User: The target is a fluoroacetyl-CoA-specific thioesterase-like domain-containing protein from Actinomycetes.

Target sequence: MTAGTLRNRRTVTAEESAERWGNTGLDVLSTPAILGHVEQLCDAAMKPRIAEGQMTVGVAITLHHRAPVRVGRTVEYQVDAPGFARRMEFAFRLLDESGQTVCSGTHERAVIDVDAFKARMADRPVGARPANDVPARMEASG

Starting nanobody, numbered sequentially: QVQLQESGGGLVQAGGSLRLSCAASGSISSDDLMGWYRQAPGKQREFVAISFGQAIMEAGSVKGRFTISRDNAKNTVYLQMNSLEPEDTAVYYCNVYADLKNYWGQGTQVTVSA

Structure prediction before any mutation:
């Protein structure tokens, strides 16, 4: 069940441009910038519900970048936050000024216990199989 | 730590406005998450608005009526509440997330009469 929809309205900046990723001449909101903003929004939705000593990590993302938004134009991020759990999947979309969906996808995050996570990383010999582990891979995070 | 002092709650008629303030003291940076939640009698606490860095997020139920803003020089977050409705009646809580820890204010009562 969705606990709520988070909305974030932003004007696209030059720092968020595709040109920063080598796409010379494309002065539009870049896919990597969208990914970063989506991760931040999803993490912010989880943070008030996690315990001291916990954090969230990205596990997966799907992203369909369907239309451009020029630097200087406004985009609205919308993220559907499900009911809180240690592993959560968010649906997200970006709307341009006309209300057209220009990007959509899903993002999955997991809660980790920071000290336990660091201990498993420090105690893992080369080649050893971890025991009773929560997957630590952050394949979609930037 | 972080200590939070809320103010600005009260009784207001439907259609009215209130401005909540939450002053944070202690080690707070402009990138730390600050926000507002609310809890009506018999209901679970719900998200209202969050500010972190330059980003602002608002719950869909309050979009266009409530605006969060932040004064980083004073470590203060504000919630401007306009076009108030009786369903906005709740205790409003300030929240800060810093150093991997959530801090909560004691809450301020907002009551909207018909």

Expert: All structures and effects on binding here are computer predictions, not measurements.

User: What happens with I to V at position 50 of the binder? This CDR2 residue only grazes the target's A44.

Expert: Computed binding goes down, and the candidate has no reliable pose, so the starting sequence remains the working design. Such a faint contact hardly explains the drop, though the lost methyl group may help support the loop.

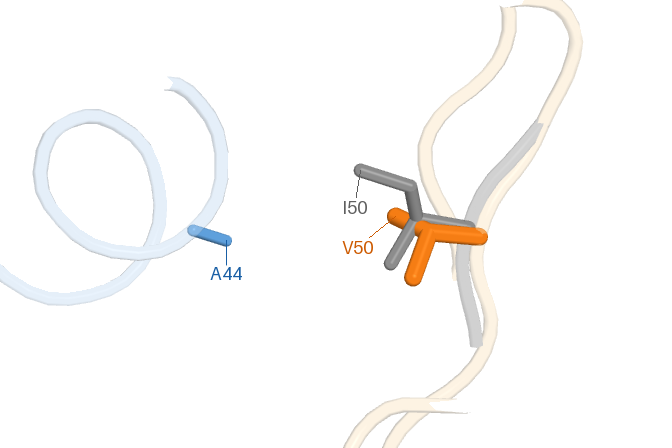
I to V at position 50 near target A44, overlaid on the earlier pose, with the old side chain gray, the new one orange and target residues blue. Throughout, dashed lines are the polar contacts of just the one model drawn; the description keeps to bonds found in a majority of the models.

User: What about M to F at position 57, E to Y at 58 and L to S at 100? In CDR2, M57 rests on target L6 and E58 brushes T5 and R7. In CDR3, L100 lies against target M55 and shares a backbone hydrogen bond with G53.

Expert: This candidate ranks lower and is dropped. Its placement is uncertain. Rigid rings may fit poorly, or serine may give up useful hydrophobic contact, but the effects cannot be separated.

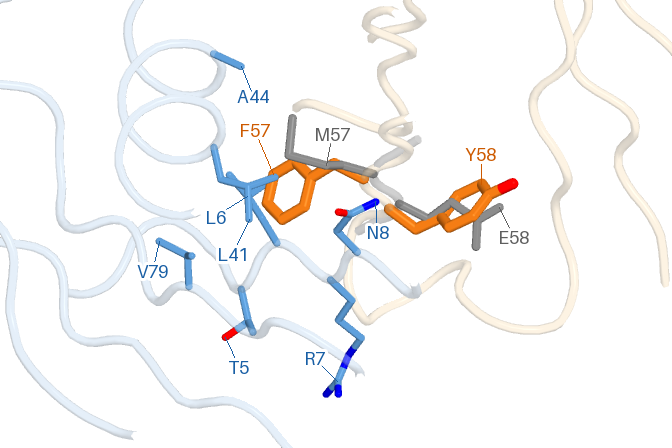
M to F at position 57 and E to Y at 58, overlaid on the earlier pose near target T5, L6 and R7.

User: And L to I at position 33, in CDR1, where leucine sits against target A44?

Expert: Predicted affinity rises, and this becomes the working design. I33 keeps A44 and also reaches target K47 and P48. Branching closer to the backbone probably fits the same hydrophobic bulk more snugly against this helical surface.

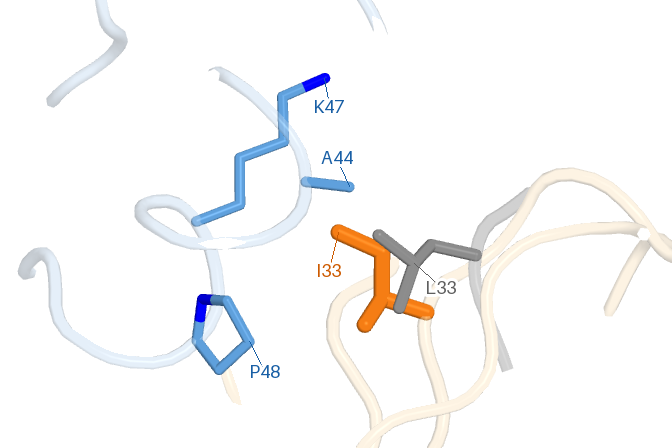
L to I at position 33, with target A44, K47 and P48.

User: How do F to I at position 52 and Y to W at 97 fare? F52, in CDR2, contacts target Q40 and A44, while Y97, in CDR3, leans on K47.

Expert: They underperform badly in silico and are discarded. No dependable pose emerges. Losing a flat ring at 52 or enlarging the one at 97 could each disturb the packing.

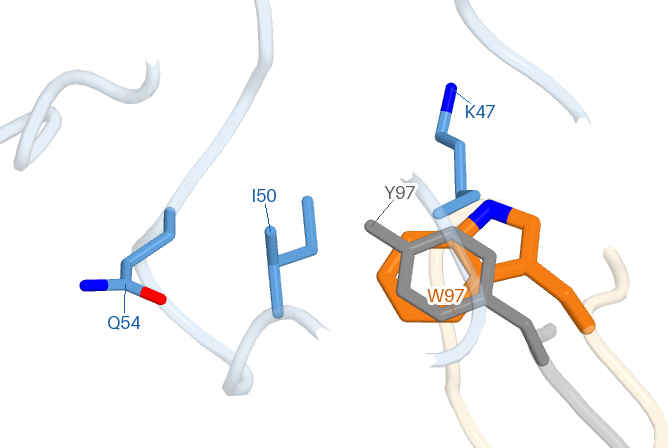
Y to W at position 97, with target K47, I50 and Q54.

User: What if F to L at position 52 is the only mutation, replacing that ring against target Q40 and A44?

Expert: Computed binding falls sharply, with no trustworthy pose, so F52 stays. Leucine is also hydrophobic, which suggests that the site needs the size or flat face of phenylalanine.

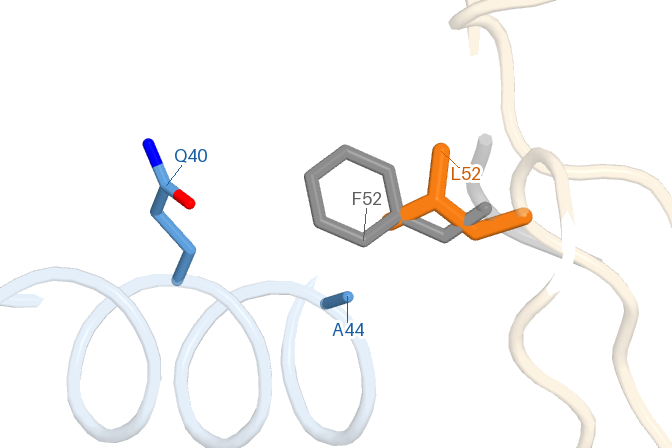
F to L at position 52, with target Q40 and A44.

User: How about I to Y at position 56? This CDR2 residue forms a backbone hydrogen bond with target R7.

Expert: It ranks higher and joins the working design. Y56 keeps the bond and adds side-chain packing on R7, while the binder's framework residue Y37 gains contact with target R49. An aromatic ring offers a broad surface for arginine's long side chain, which plausibly helps.

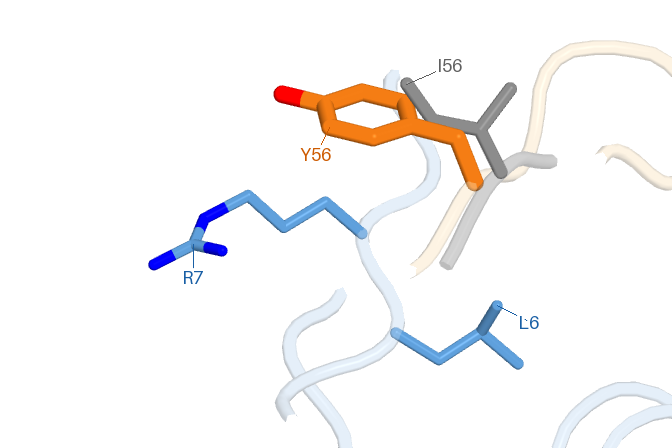
I to Y at position 56, with target L6 and R7.

User: Suppose F to L at position 52 comes with Y to W at 56. F52 now rests on target A44, and Y56 holds R7 through both backbone and side chain.

Expert: Predicted affinity drops steeply, the pose is unresolved, and neither mutation is kept. L52 was already damaging alone, so this says little about tryptophan, except that it does not compensate.

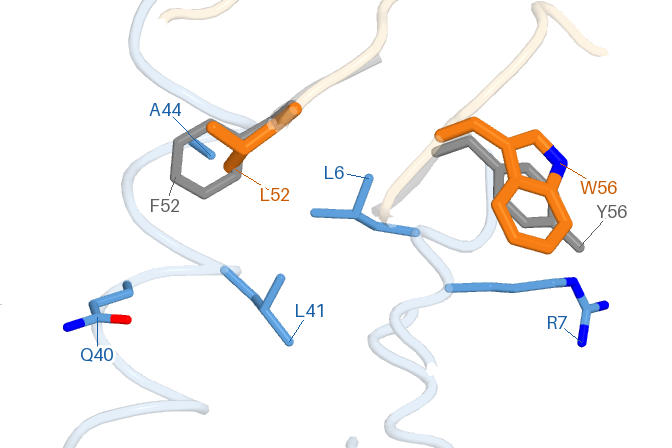
F to L at position 52 and Y to W at 56, with target R7, L41 and A44.

User: What comes of F to T at position 52 and Y to G at 97, which replace the rings on target A44 and K47?

Expert: The candidate ranks far lower and is set aside. The nanobody adopts a different pose, in which neither new residue maintains contact with the target. Removing both rings probably leaves too little surface to hold the earlier arrangement.

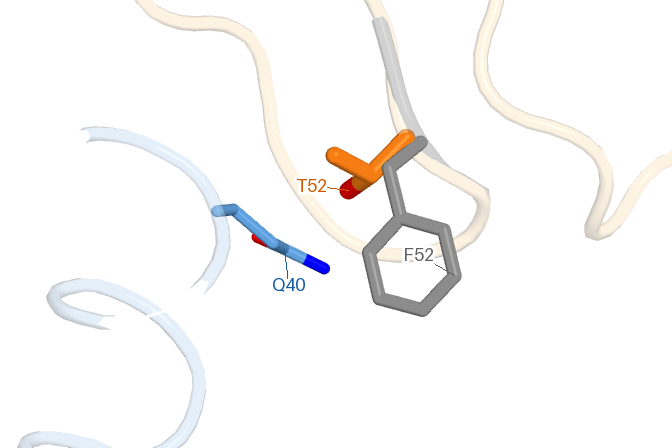
F to T at position 52 near target Q40, with the old binder overlaid on the new pose.

User: Take three CDR2 mutations: F to M at position 52, A to V at 55 and Y to R at 56. The current residues touch target A44, L6 and N8, and R7, respectively.

Expert: Computed binding goes down heavily, so the working design stands. With no reliable pose, the causes are guesses: methionine lacks the ring, valine may crowd the target's strand, and arginine puts a positive charge near target R7.

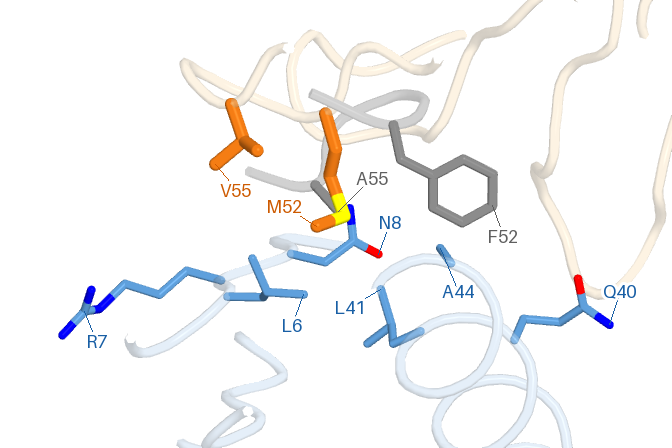
F to M at position 52 and A to V at 55, with target L6, N8 and A44.

User: And Q to G at position 54 with Y to I at 56? Q54, in CDR2, skims target R7, N8 and R9, while Y56 bonds to R7 and lies against it.

Expert: The pair underperforms in silico and is not retained. G54 still skims R7 and N8 but loses R9, and I56 keeps both kinds of contact with R7. The contacts explain little, although giving up the tyrosine that helped earlier is a plausible cause.

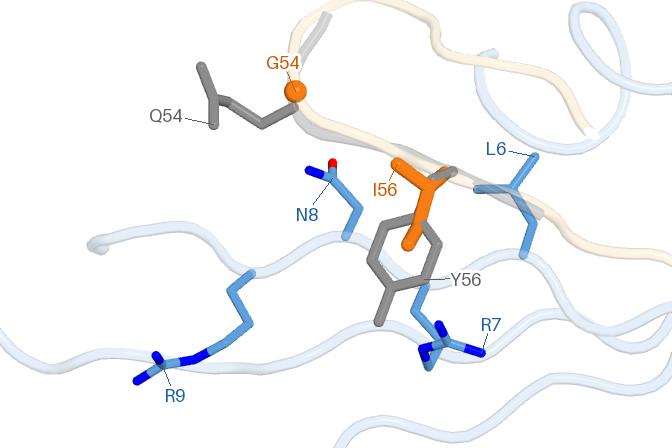
Q to G at position 54 and Y to I at 56, with target R7, N8 and R9.

User: What about A to S at position 55, Y to D at 97 and N to Y at 102? A55 nestles against target L6 and N8, Y97 against K47, and N102, in CDR3, against P48.

Expert: Predicted affinity falls a long way, and all three are rejected. The pose is uncertain. Polar groups at 55 and 97 may disrupt nonpolar packing, even though aspartate could in principle pair with the target's lysine, but no single mutation can be blamed.

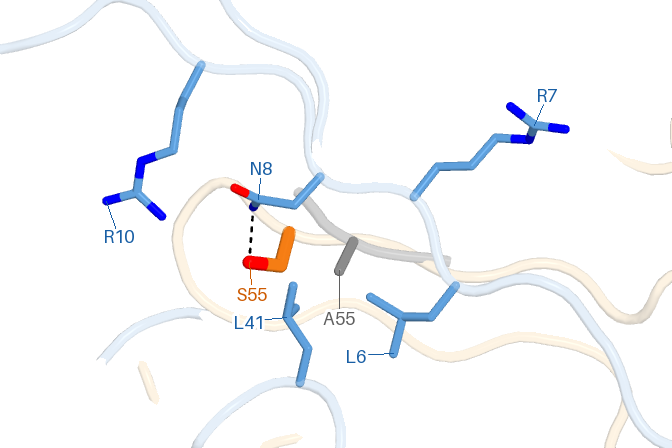
A to S at position 55, with target L6, N8 and L41.

User: How does A to I at position 59 do? This CDR2 alanine makes only glancing contact with target A3.

Expert: It ranks much lower and has no convincing pose, so A59 remains. Light contact need not mean spare room, and isoleucine may be too bulky beside the target's N-terminal segment.

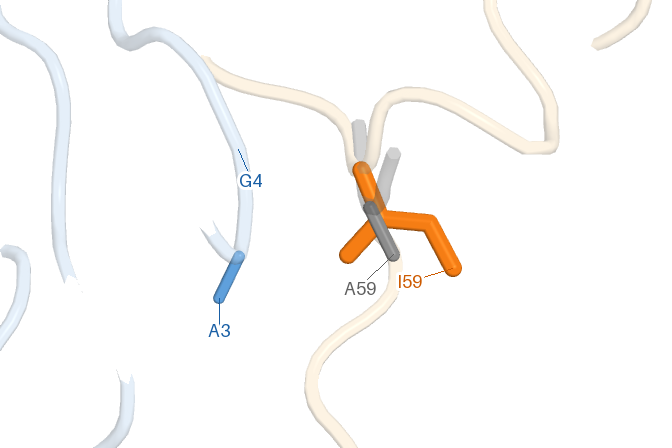
A to I at position 59, with target A3 and G4.

User: And A to G at position 55, removing the methyl group against target L6 and N8?

Expert: Computed binding plunges and the placement becomes unreliable, so alanine is kept. Its methyl group may fill a small hollow, and glycine may also loosen the backbone beside the target's strand.

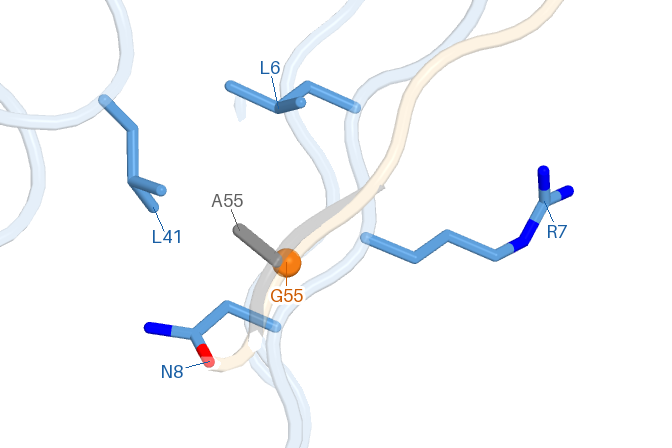
A to G at position 55, overlaid on the earlier pose near target L6, R7 and N8.

User: What happens with Q to G at position 54 and L to R at 100? Q54 brushes target R7, N8 and R9, and L100 now only grazes E52.

Expert: Together they outperform the working design in silico, and both carry forward. G54 lightly touches R7 and N8, R100 has no persistent contact, and the binder's F52 gains packing on target L6. Glycine might let CDR2 settle differently, but neither mutation is tested alone.

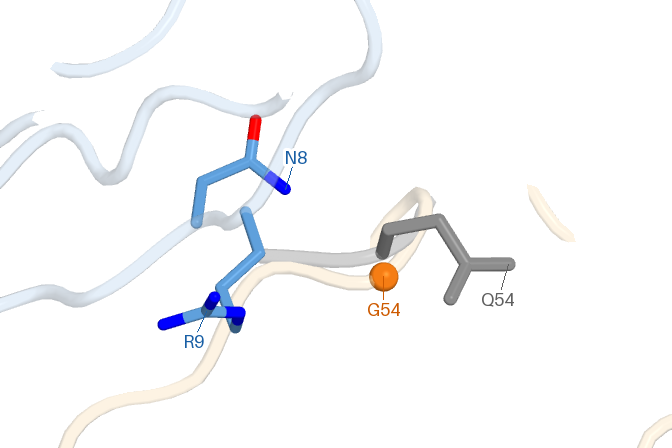
Q to G at position 54, with target N8 and R9.

User: How about G to D at position 53, A to K at 98 and N to L at 102? G53, in CDR2, brushes target N8. In CDR3, A98 has no lasting contact and N102 rests on target P48.

Expert: Predicted affinity rises, making this the working design. D53 still brushes N8, K98 has no lasting contact, and L102 stays on P48. Leucine may suit proline's nonpolar ring better, but the unchanged contacts do not reveal which mutation helps.

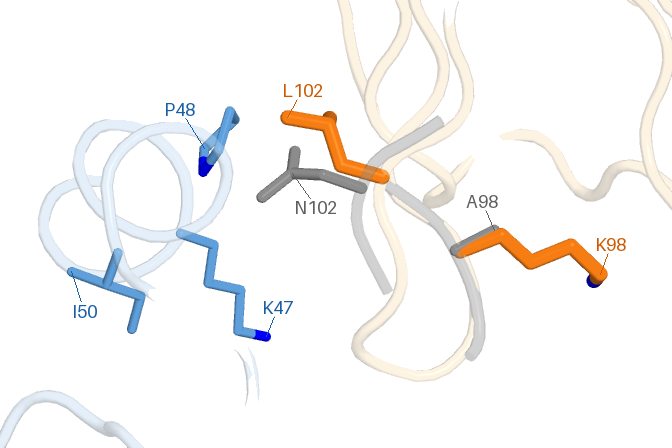
A to K at position 98 and N to L at 102, with target K47, P48 and I50.

User: And D to G at position 99, a CDR3 residue with no stable target contact?

Expert: Computed binding is essentially unchanged, so D99 stays. G99 makes no stable contact either. In the binder's framework, Y37 gains contact with target R49 while F47 loses M1. The aspartate seems to contribute little.

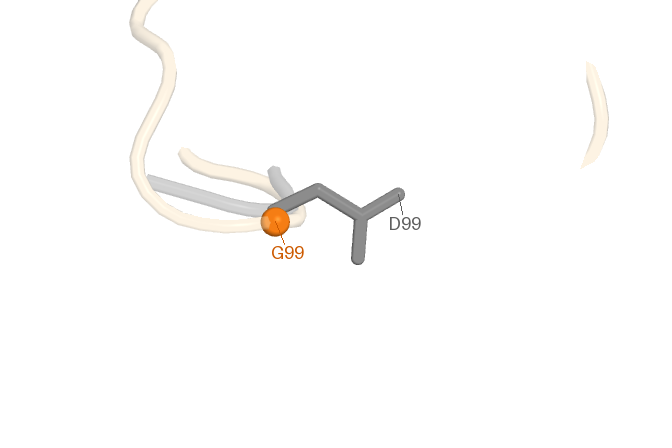
D to G at position 99, with no target residue close enough to draw.

User: Which design ranks highest overall?

Expert: The one carrying I33, D53, G54, Y56, K98, R100 and L102. Its predicted affinity is far above the start's, and its interface is modelled with confidence.

Its sequence: QVQLQESGGGLVQAGGSLRLSCAASGSISSDDIMGWYRQAPGKQREFVAISFDGAYMEAGSVKGRFTISRDNAKNTVYLQMNSLEPEDTAVYYCNVYKDRKLYWGQGTQVTVSA

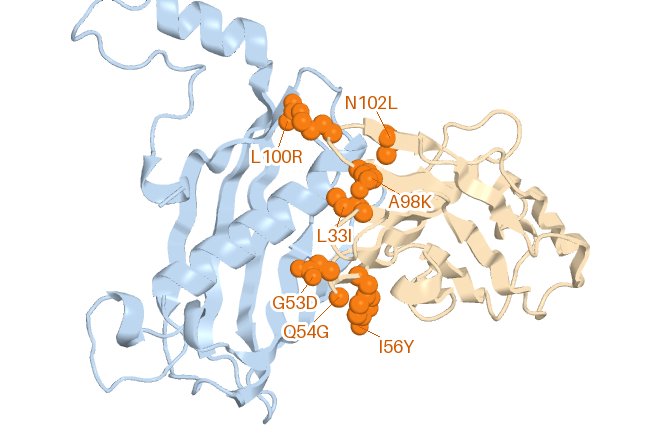
The final complex, with the target pale blue, the binder pale orange and side chains that differ from the start as orange spheres.

User: What does this target want from a binder?

Expert: The predictions favor covering two neighboring surfaces. Along the target's N-terminal segment and strand, binder G54, Y56 and G60 make hydrogen bonds through their backbones to N8, R7 and A3. An aromatic ring at 56 is favored against R7, alanine at 55 fits against N8, and the flexible M57 spreads over target G4, T5, L6 and A81.

On the helical surface, the predictions favor hydrophobic packing. Binder I33 covers target A44, K47 and P48, and F52 links L41 and A44 with the strand's L6. Binder Y97 and L102 meet P48, with Y97 also on K47, and R100 hydrogen-bonds to the backbone of target E52 and Q54, though the separate contributions of these three are unresolved.

The clearest things to avoid are leucine at binder position 52, glycine at 55, isoleucine at 59 and, less severely, valine at 50. Every candidate that replaces F52, A55 or Y97 ranks far lower, so the predictions favor preserving both rings and the small alanine.